# Designing a minibinder for a Bacteroidales RHS repeat protein

Target, an RHS repeat protein (possibly one domain of it): MDRLVKVTDTEGNVTTSVYDMGDRRTEVNHPASGITTFTYDALGNVITKQTANLKKEGKTINYEYDYGRLAAINYPDHPENNVKYHYGGINSSYNRIGRLMLREDGSGAIEYYYGKMGEVLKTVRTLIVPNQAVATYITQWKYDSHNRLLEMIYPDEEKVTYGYNLGGR

Starting binder: GKQQKEARKIARKYIKEELKIIEYALSYNSDDDFDEIELEELLQEAQRELEEKFKDEFPDLSDQEIIVLVNSIFIPHVIIFLILRR

The two are predicted to dock like this:
Amino acid sequence: MDRLVKVTDTEGNVTTSVYDMGDRRTEVNHPASGITTFTYDALGNVITKQTANLKKEGKTINYEYDYGRLAAINYPDHPENNVKYHYGGINSSYNRIGRLMLREDGSGAIEYYYGKMGEVLKTVRTLIVPNQAVATYITQWKYDSHNRLLEMIYPDEEKVTYGYNLGGR
Amino acid sequence: GKQQKEARKIARKYIKEELKIIEYALSYNSDDDFDEIELEELLQEAQRELEEKFKDEFPDLSDQEIIVLVNSIFIPHVIIFLILRR
Repeated sequence: MDRLVKVTDTEGNVTTSVYDMGDRRTEVNHPASGITTFTYDALGNVITKQTANLKKEGKTINYEYDYGRLAAINYPDHPENNVKYHYGGINSSYNRIGRLMLREDGSGAIEYYYGKMGEVLKTVRTLIVPNQAVATYITQWKYDSHNRLLEMIYPDEEKVTYGYNLGGR
Repeated sequence: GKQQKEARKIARKYIKEELKIIEYALSYNSDDDFDEIELEELLQEAQRELEEKFKDEFPDLSDQEIIVLVNSIFIPHVIIFLILRR
């Protein structure tokens, strides 16, 4: 049997959710946005989302998976904004095997570089701005011997440092 | 440069506030397990909202400069947000 759940936020707004017998959320009804529905594949992954506006058009947002990992988001009205995720294969460098290597959308891409412990060492943001050459922005992170964040380095080399001597953070 | 650093200081406050809103939304919308798609969509919406807030806060910057500013600050702070939640 389907299960109905109501949740009231701190402002008194009531959101109603419907769950199927597998405890997967198939419907959310929020007063401000209306009814949103979801469908699932046999593995329990969300494959479609339909907002109230998309229902009027008979369209859905579609999700694709690669070995159970989110690989694509397809927007029916704005396919120029589609998102693609690429994961490192067996021959990948920079410790990317099995990890997110590249996220791309209409604005460009983000490429990830990892250390041996799976920590993000740097990202390379490629940004496509109309009427400009493609630009890249590199952000870097450094970690201590216990794999705790010590430093973030912005593309213009400004640094933010993190201390753990007083609070263990 | 130098103007980038001053704008970045102001912008960090807005990003910190926006990330708190995302954390609250994840808690509120999740009597279920955390969902990768929900996080992706919340981050996309937060970036759009930050772009609009930055247009208001930095009226002398072009739309292109706003896009660059947001991308240079928002993505790095999303990574920190994810690191600190692990």

The site lies mostly on the target's strands, where tyrosines and hydrophobic residues mix with charges such as Lys49, Arg103 and Arg125. All three binder helices reach it. Every structure here is a computed model, and every binding outcome a prediction. Each step alters the parent sequence, the best design so far.

## N71D

Binder Asn71, in helix 3, hydrogen-bonds to target Arg125 and rests against Leu127. How would binding shift with N71D?

It is predicted to strengthen greatly, and N71D is carried forward. Aspartate keeps the Leu127 contact, forms a salt bridge with Arg125 and hydrogen-bonds to Tyr137. Adding complementary charge at the same size probably explains the gain.

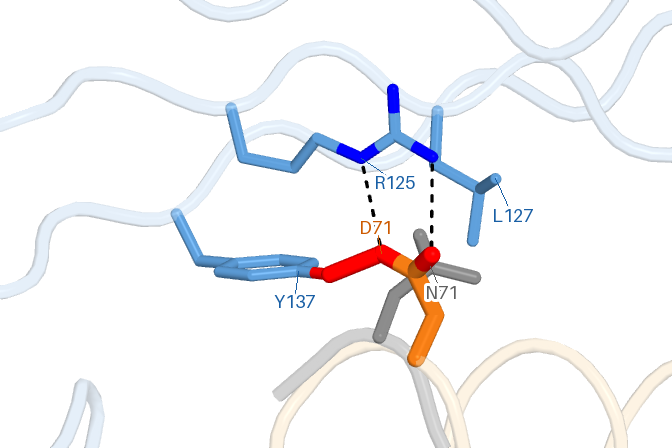
N71D beside target Arg125, Leu127 and Tyr137, with the old side chain gray, the new one orange and target residues blue. Only one of the repeated predictions is pictured each time, with dashes for its possible hydrogen bonds; the description keeps to bonds found in a majority of the models.

## R12F+N29S+E38P+E41Q

Binder Arg12 grazes target Tyr154 and Glu158, Asn29 has no lasting contact, and Glu38 and Glu41 pair with target Arg25 and Lys49. Would these substitutions be an upgrade?

No, a predicted downgrade. None of the new residues holds a contact. The lost salt bridges may matter, as may proline straining helix 2.

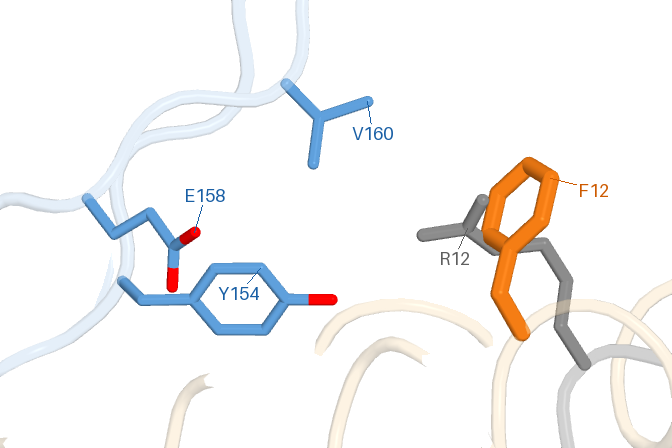
R12F with target Tyr154, Glu158 and Val160.

## Q64A

Binder Gln64, in helix 3, leans on target Val129. Does Q64A bind more tightly or more loosely than the parent sequence?

Neither; modeled binding is about the same, so the parent stays. Alanine meets target Gln132 instead, suggesting that a long side chain is unnecessary.

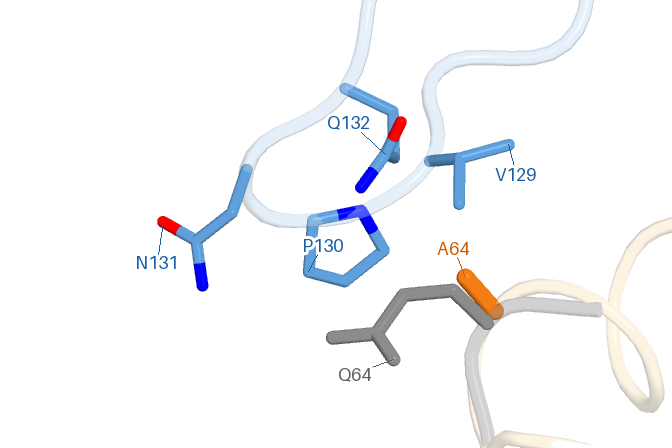
Q64A with target Val129 and Gln132.

## I80T

Binder Ile80, in helix 3, nestles against target Trp141 and Leu149. What would I80T do to binding?

It would probably strengthen, and I80T joins the parent sequence. Threonine hydrogen-bonds to Trp141 and touches target Tyr162, while binder Leu84 takes over Leu149. A small, hydroxyl-bearing side chain seems to suit this spot.

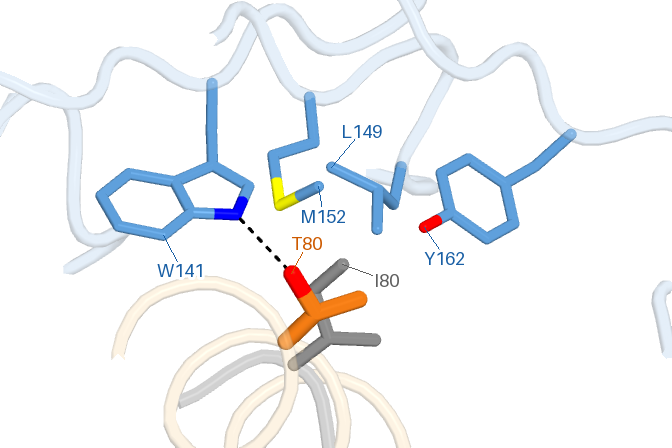
I80T with target Trp141, Leu149 and Tyr162.

## R12L+D33T+F34R+I75N

Binder Arg12 hydrogen-bonds to target Tyr154, and Phe34 lies against target Arg25 and Phe38. Binder Asp33 and Ile75 make only glancing contacts. Suppose we replace all four. Is that an upgrade?

No, a large predicted downgrade. The binder shifts position: its Leu12 and Arg34 find no steady partner, Asn75 meets target Trp141, and Asp71 leaves target Leu127. No single substitution can be blamed.

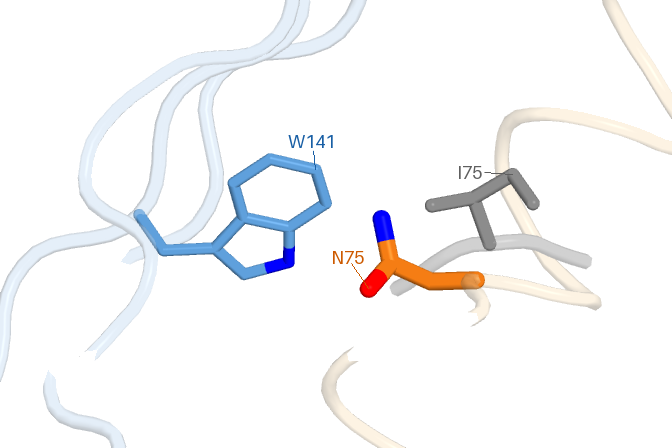
I75N with target Trp141, the old binder laid onto the new pose.

## D71W+S72L+H77Q+R86N

Binder Asp71 pairs with target Arg125 and, like Ser72, hydrogen-bonds to Tyr137. Binder His77 touches target Met152 and Tyr154, while Arg86 skims target Glu119. Is this variant tighter or looser?

Much looser, the model predicts. Binder Gln77 still bonds to Tyr154, but Trp71 and Leu72 offer only packing. Losing the salt bridge and the hydrogen bonds to Tyr137 is a plausible cause.

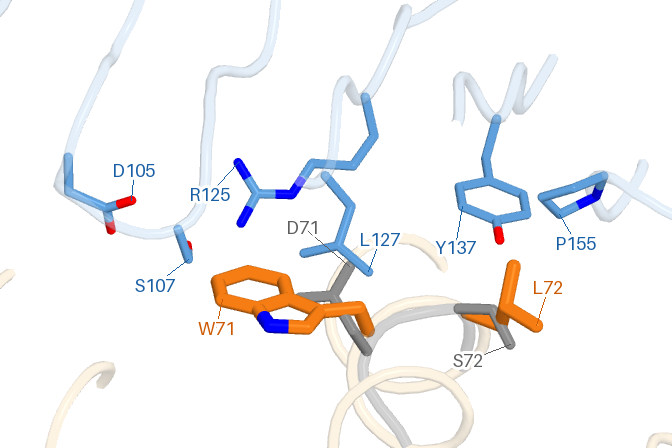
D71W+S72L with target Arg125, Leu127, Tyr137 and Pro155.

## S27D

Binder Ser27, in helix 1, has no steady partner on the target. How would binding respond to S27D?

It would probably not shift, and the parent stays. Aspartate finds no partner either, so its charge presumably goes unused.

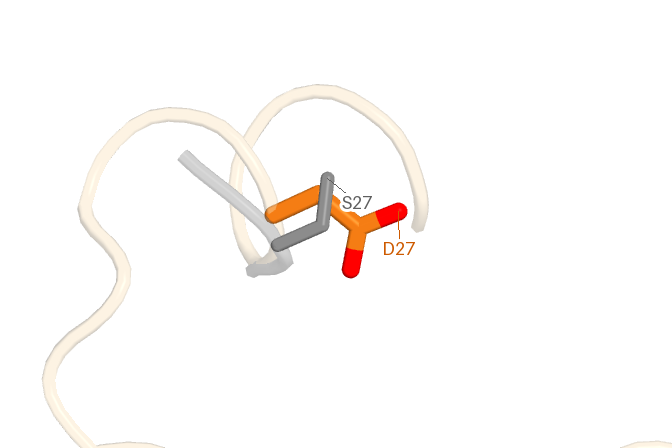
S27D, with no target residue near enough to draw.

## I79V

Binder Ile79, in helix 3, sits against target Thr123 and Trp141. Would I79V be an upgrade?

No, more of a wash in the prediction, so isoleucine stays. Valine keeps these contacts and adds target Tyr112. Either branched hydrophobic residue apparently fits.

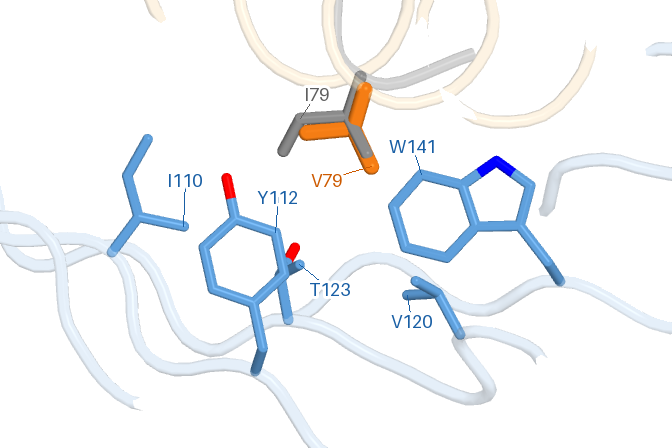
I79V with target Tyr112, Thr123 and Trp141.

## E36S+E40Y+D71E+I79L

Binder Glu36 brushes target Leu70, and Glu40 bonds to target Tyr85 and Arg103. Binder Asp71 and Ile79 sit at target Arg125 and Trp141, respectively. Do these substitutions tighten or loosen binding?

They are expected to loosen it greatly. Binder Leu79 still packs, but Tyr40 gives up the Arg103 salt bridge. The longer Glu71 keeps Arg125 yet loses Tyr137, so charge alone may not suffice, though the effects cannot be separated.

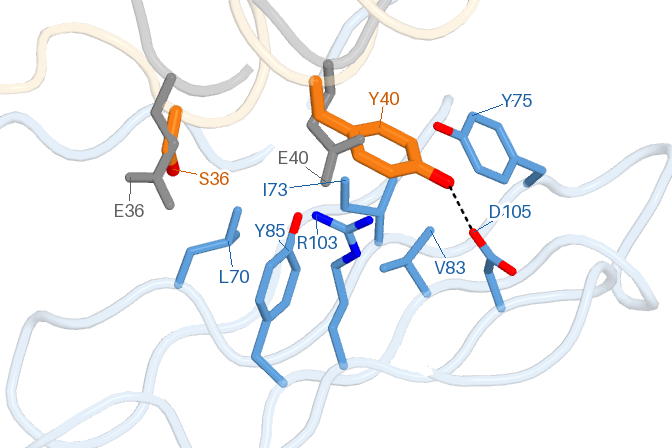
E36S+E40Y with target Leu70, Val83, Tyr85 and Arg103.

## R8K+D71F+P76Y+T80L

Binder Arg8 pairs with target Asp156 and Glu158, and Asp71 with target Arg125. Binder Pro76 rests on target Thr139 and Met152, and Thr80 bonds to Trp141. How would binding shift with all four replaced?

It would likely weaken sharply. The model cannot place this binder reliably, so no contacts explain the result. Added bulk along helix 3 is one possibility.

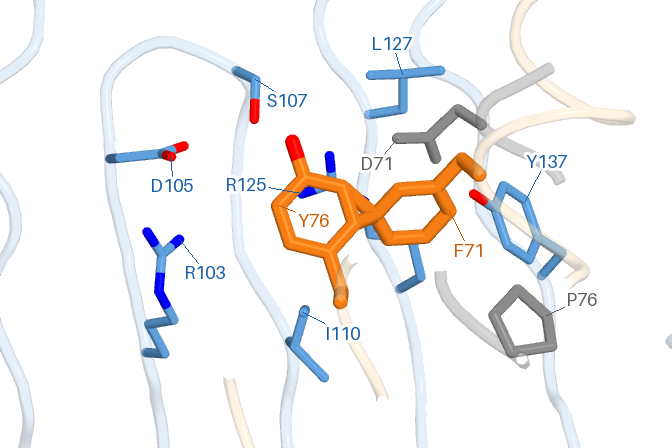
D71F+P76Y laid onto the earlier design's pose, with target Arg125, Leu127 and Tyr137.

## T80W

Binder Thr80 hydrogen-bonds to target Trp141 and touches Tyr162. Suppose we swap in T80W. Is that an upgrade?

No, a predicted downgrade. Tryptophan loses both contacts and meets target Leu149, which binder Leu84 gives up. As with isoleucine, a larger side chain lacking the hydroxyl seems less suitable.

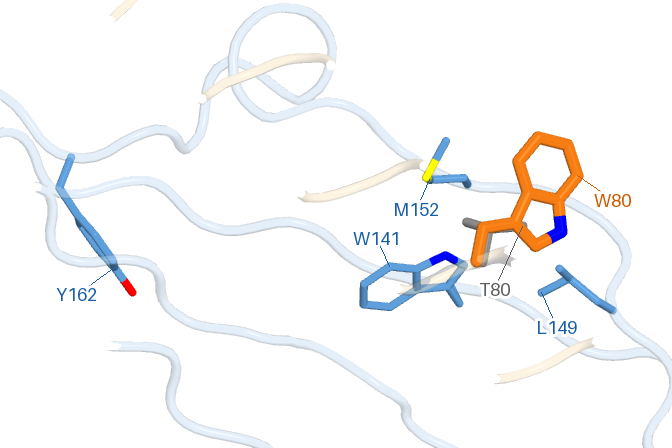
T80W with target Trp141, Leu149 and Tyr162.

## I37F+E40W+Q44Y+D71L

Binder Ile37 lies against target Val46 and Tyr63. Binder Glu40 and Asp71 pair with target Arg103 and Arg125, and Gln44 grazes Arg103. Is this variant tighter or looser?

Far looser, by prediction. Binder Phe37 moves to target Tyr75 and Asn81, Tyr44 holds no contact, and Trp40 and Leu71 merely pack. Hydrophobic contact probably cannot make up for the lost salt bridges.

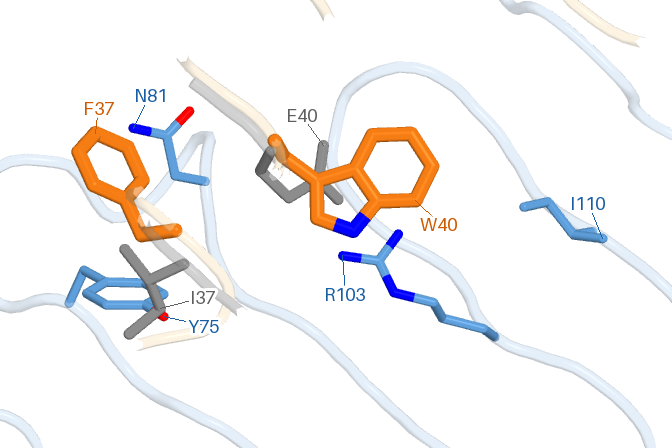
I37F+E40W with target Tyr75, Asn81, Arg103 and Ile110, the old binder laid onto the new pose.

## R12Q+E36A+E38V+I67Q

Binder Arg12 hydrogen-bonds to target Tyr154, while Glu36, Glu38 and Ile67 touch the target only lightly. What would these substitutions do to binding?

It would probably stay level, and the parent is kept. Binder Gln12 loses the hydrogen bond, and Gln67 settles against target Val129. These positions look tolerant, unless their effects cancel.

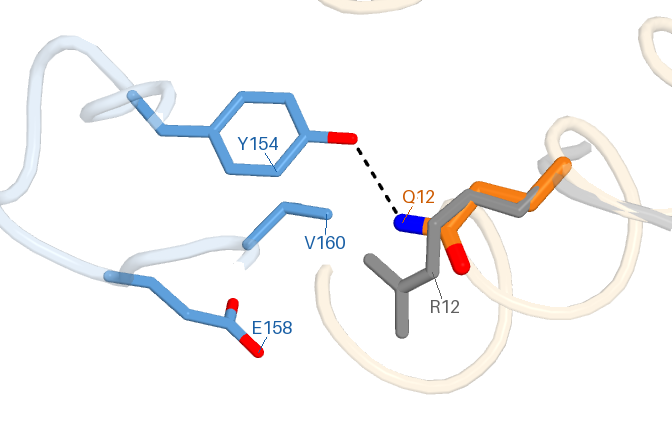
R12Q with target Tyr154, Glu158 and Val160.

## Q4M+D32P+D33S+E36Q

Binder Gln4 and Asp32 have no steady contacts. In helix 2, Asp33 brushes target Gly44 and Asn45, and Glu36 brushes target Leu70. Would this set be an upgrade?

Yes, a predicted upgrade, and all four are carried forward. Binder Gln36 now packs against Leu70, and Met4 grazes target Asp156. These small changes explain little. Shedding negative charge or placing proline at the start of helix 2 might help, but neither is tested alone.

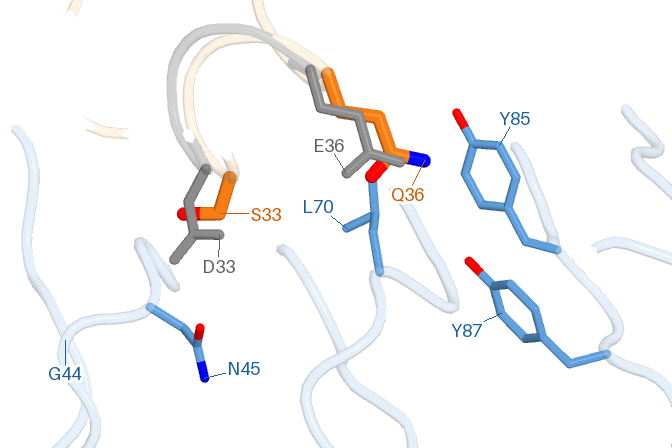
D33S+E36Q with target Gly44, Asn45 and Leu70.

## D31N

Binder Asp31, in a loop, skims target Tyr40 and Gly44. Does D31N bind more tightly or more loosely?

Neither, the model suggests, and the parent stays. Asparagine hydrogen-bonds to the Gly44 backbone, perhaps only replacing a bond to water.

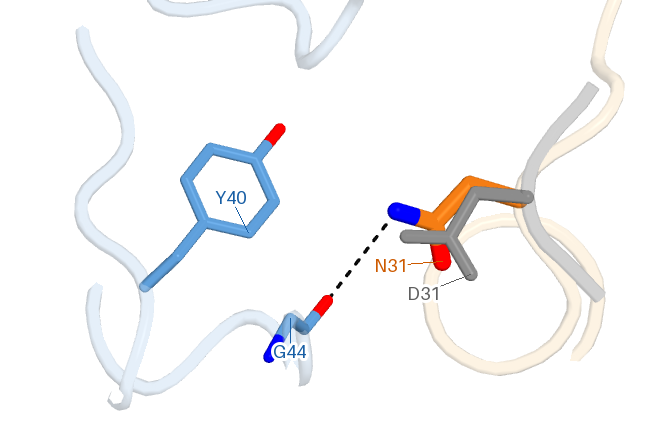
D31N with target Tyr40 and Gly44.

## F34E

Binder Phe34, in helix 2, lies against target Arg25, Phe38 and Val46. How would binding shift with F34E?

It would probably hold steady, so phenylalanine stays. Glutamate trades that packing for a hydrogen bond to target Tyr40, suggesting that the ring is dispensable.

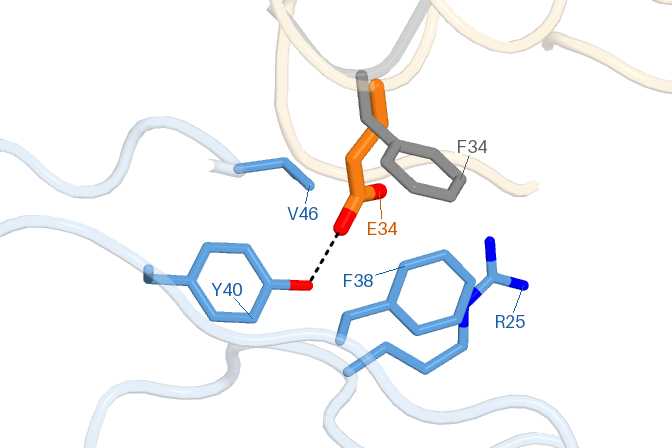
F34E with target Arg25, Phe38, Tyr40 and Val46.

## R8E+N29H+Q36F+E38L

Binder Arg8 pairs with target Asp156 and Glu158, Gln36 rests on target Leu70, and Asn29 and Glu38 graze target Arg25. Would these substitutions be an upgrade?

No, a predicted downgrade. Binder Phe36 adds contact with target Tyr85, but Glu8 loses its salt bridges and faces the like charge of Asp156. That reversal is the likeliest cause, though it is not isolated.

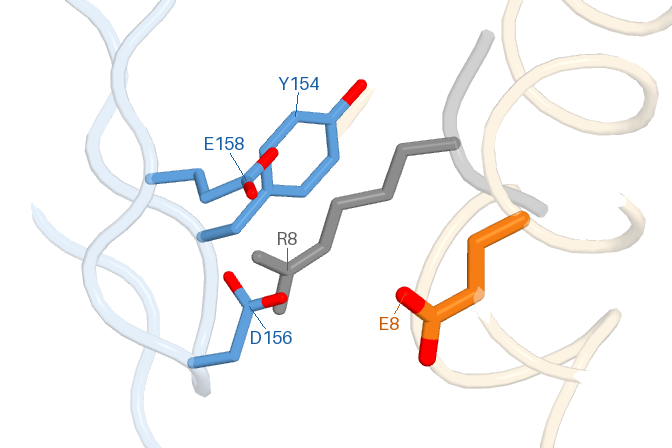
R8E with target Tyr154, Asp156 and Glu158.

## What the predictions favor

The best design carries Q4M+D32P+D33S+E36Q+N71D+I80T and is predicted to bind far better than the start.

Final binder: GKQMKEARKIARKYIKEELKIIEYALSYNSDPSFDQIELEELLQEAQRELEEKFKDEFPDLSDQEIIVLVDSIFIPHVITFLILRR

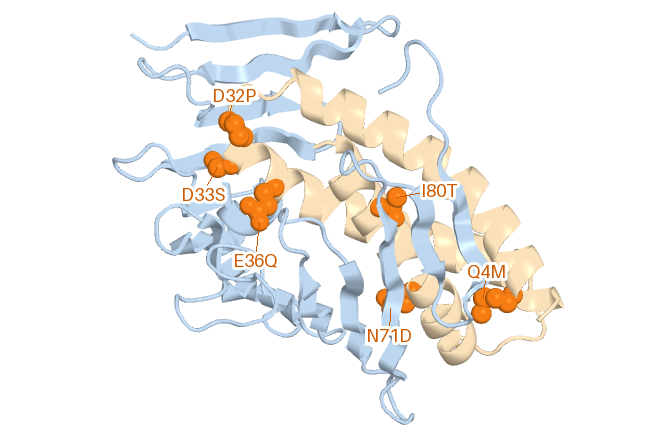
The final complex, target pale blue and binder pale orange, with side chains that differ from the start as orange spheres.

The clearest predicted preferences lie in binder helix 3: aspartate at 71 for target Arg125 and Tyr137, and threonine at 80 for target Trp141. Nearby, binder Ser72 and His77 supply hydrogen bonds, Pro76, Ile83 and Leu84 provide packing, and position 79 accepts isoleucine or valine.

On evidence from combined substitutions, the models also favor keeping binder Arg8 by target Asp156 and Glu158, Glu40 by Arg103, Glu41 by Lys49, and Ile37 against Val46 and Tyr63. Binder positions 27, 31, 34 and 64 appear more forgiving. The predictions argue against tryptophan at 80, an acid at 8, and trading charge pairs for hydrophobic bulk.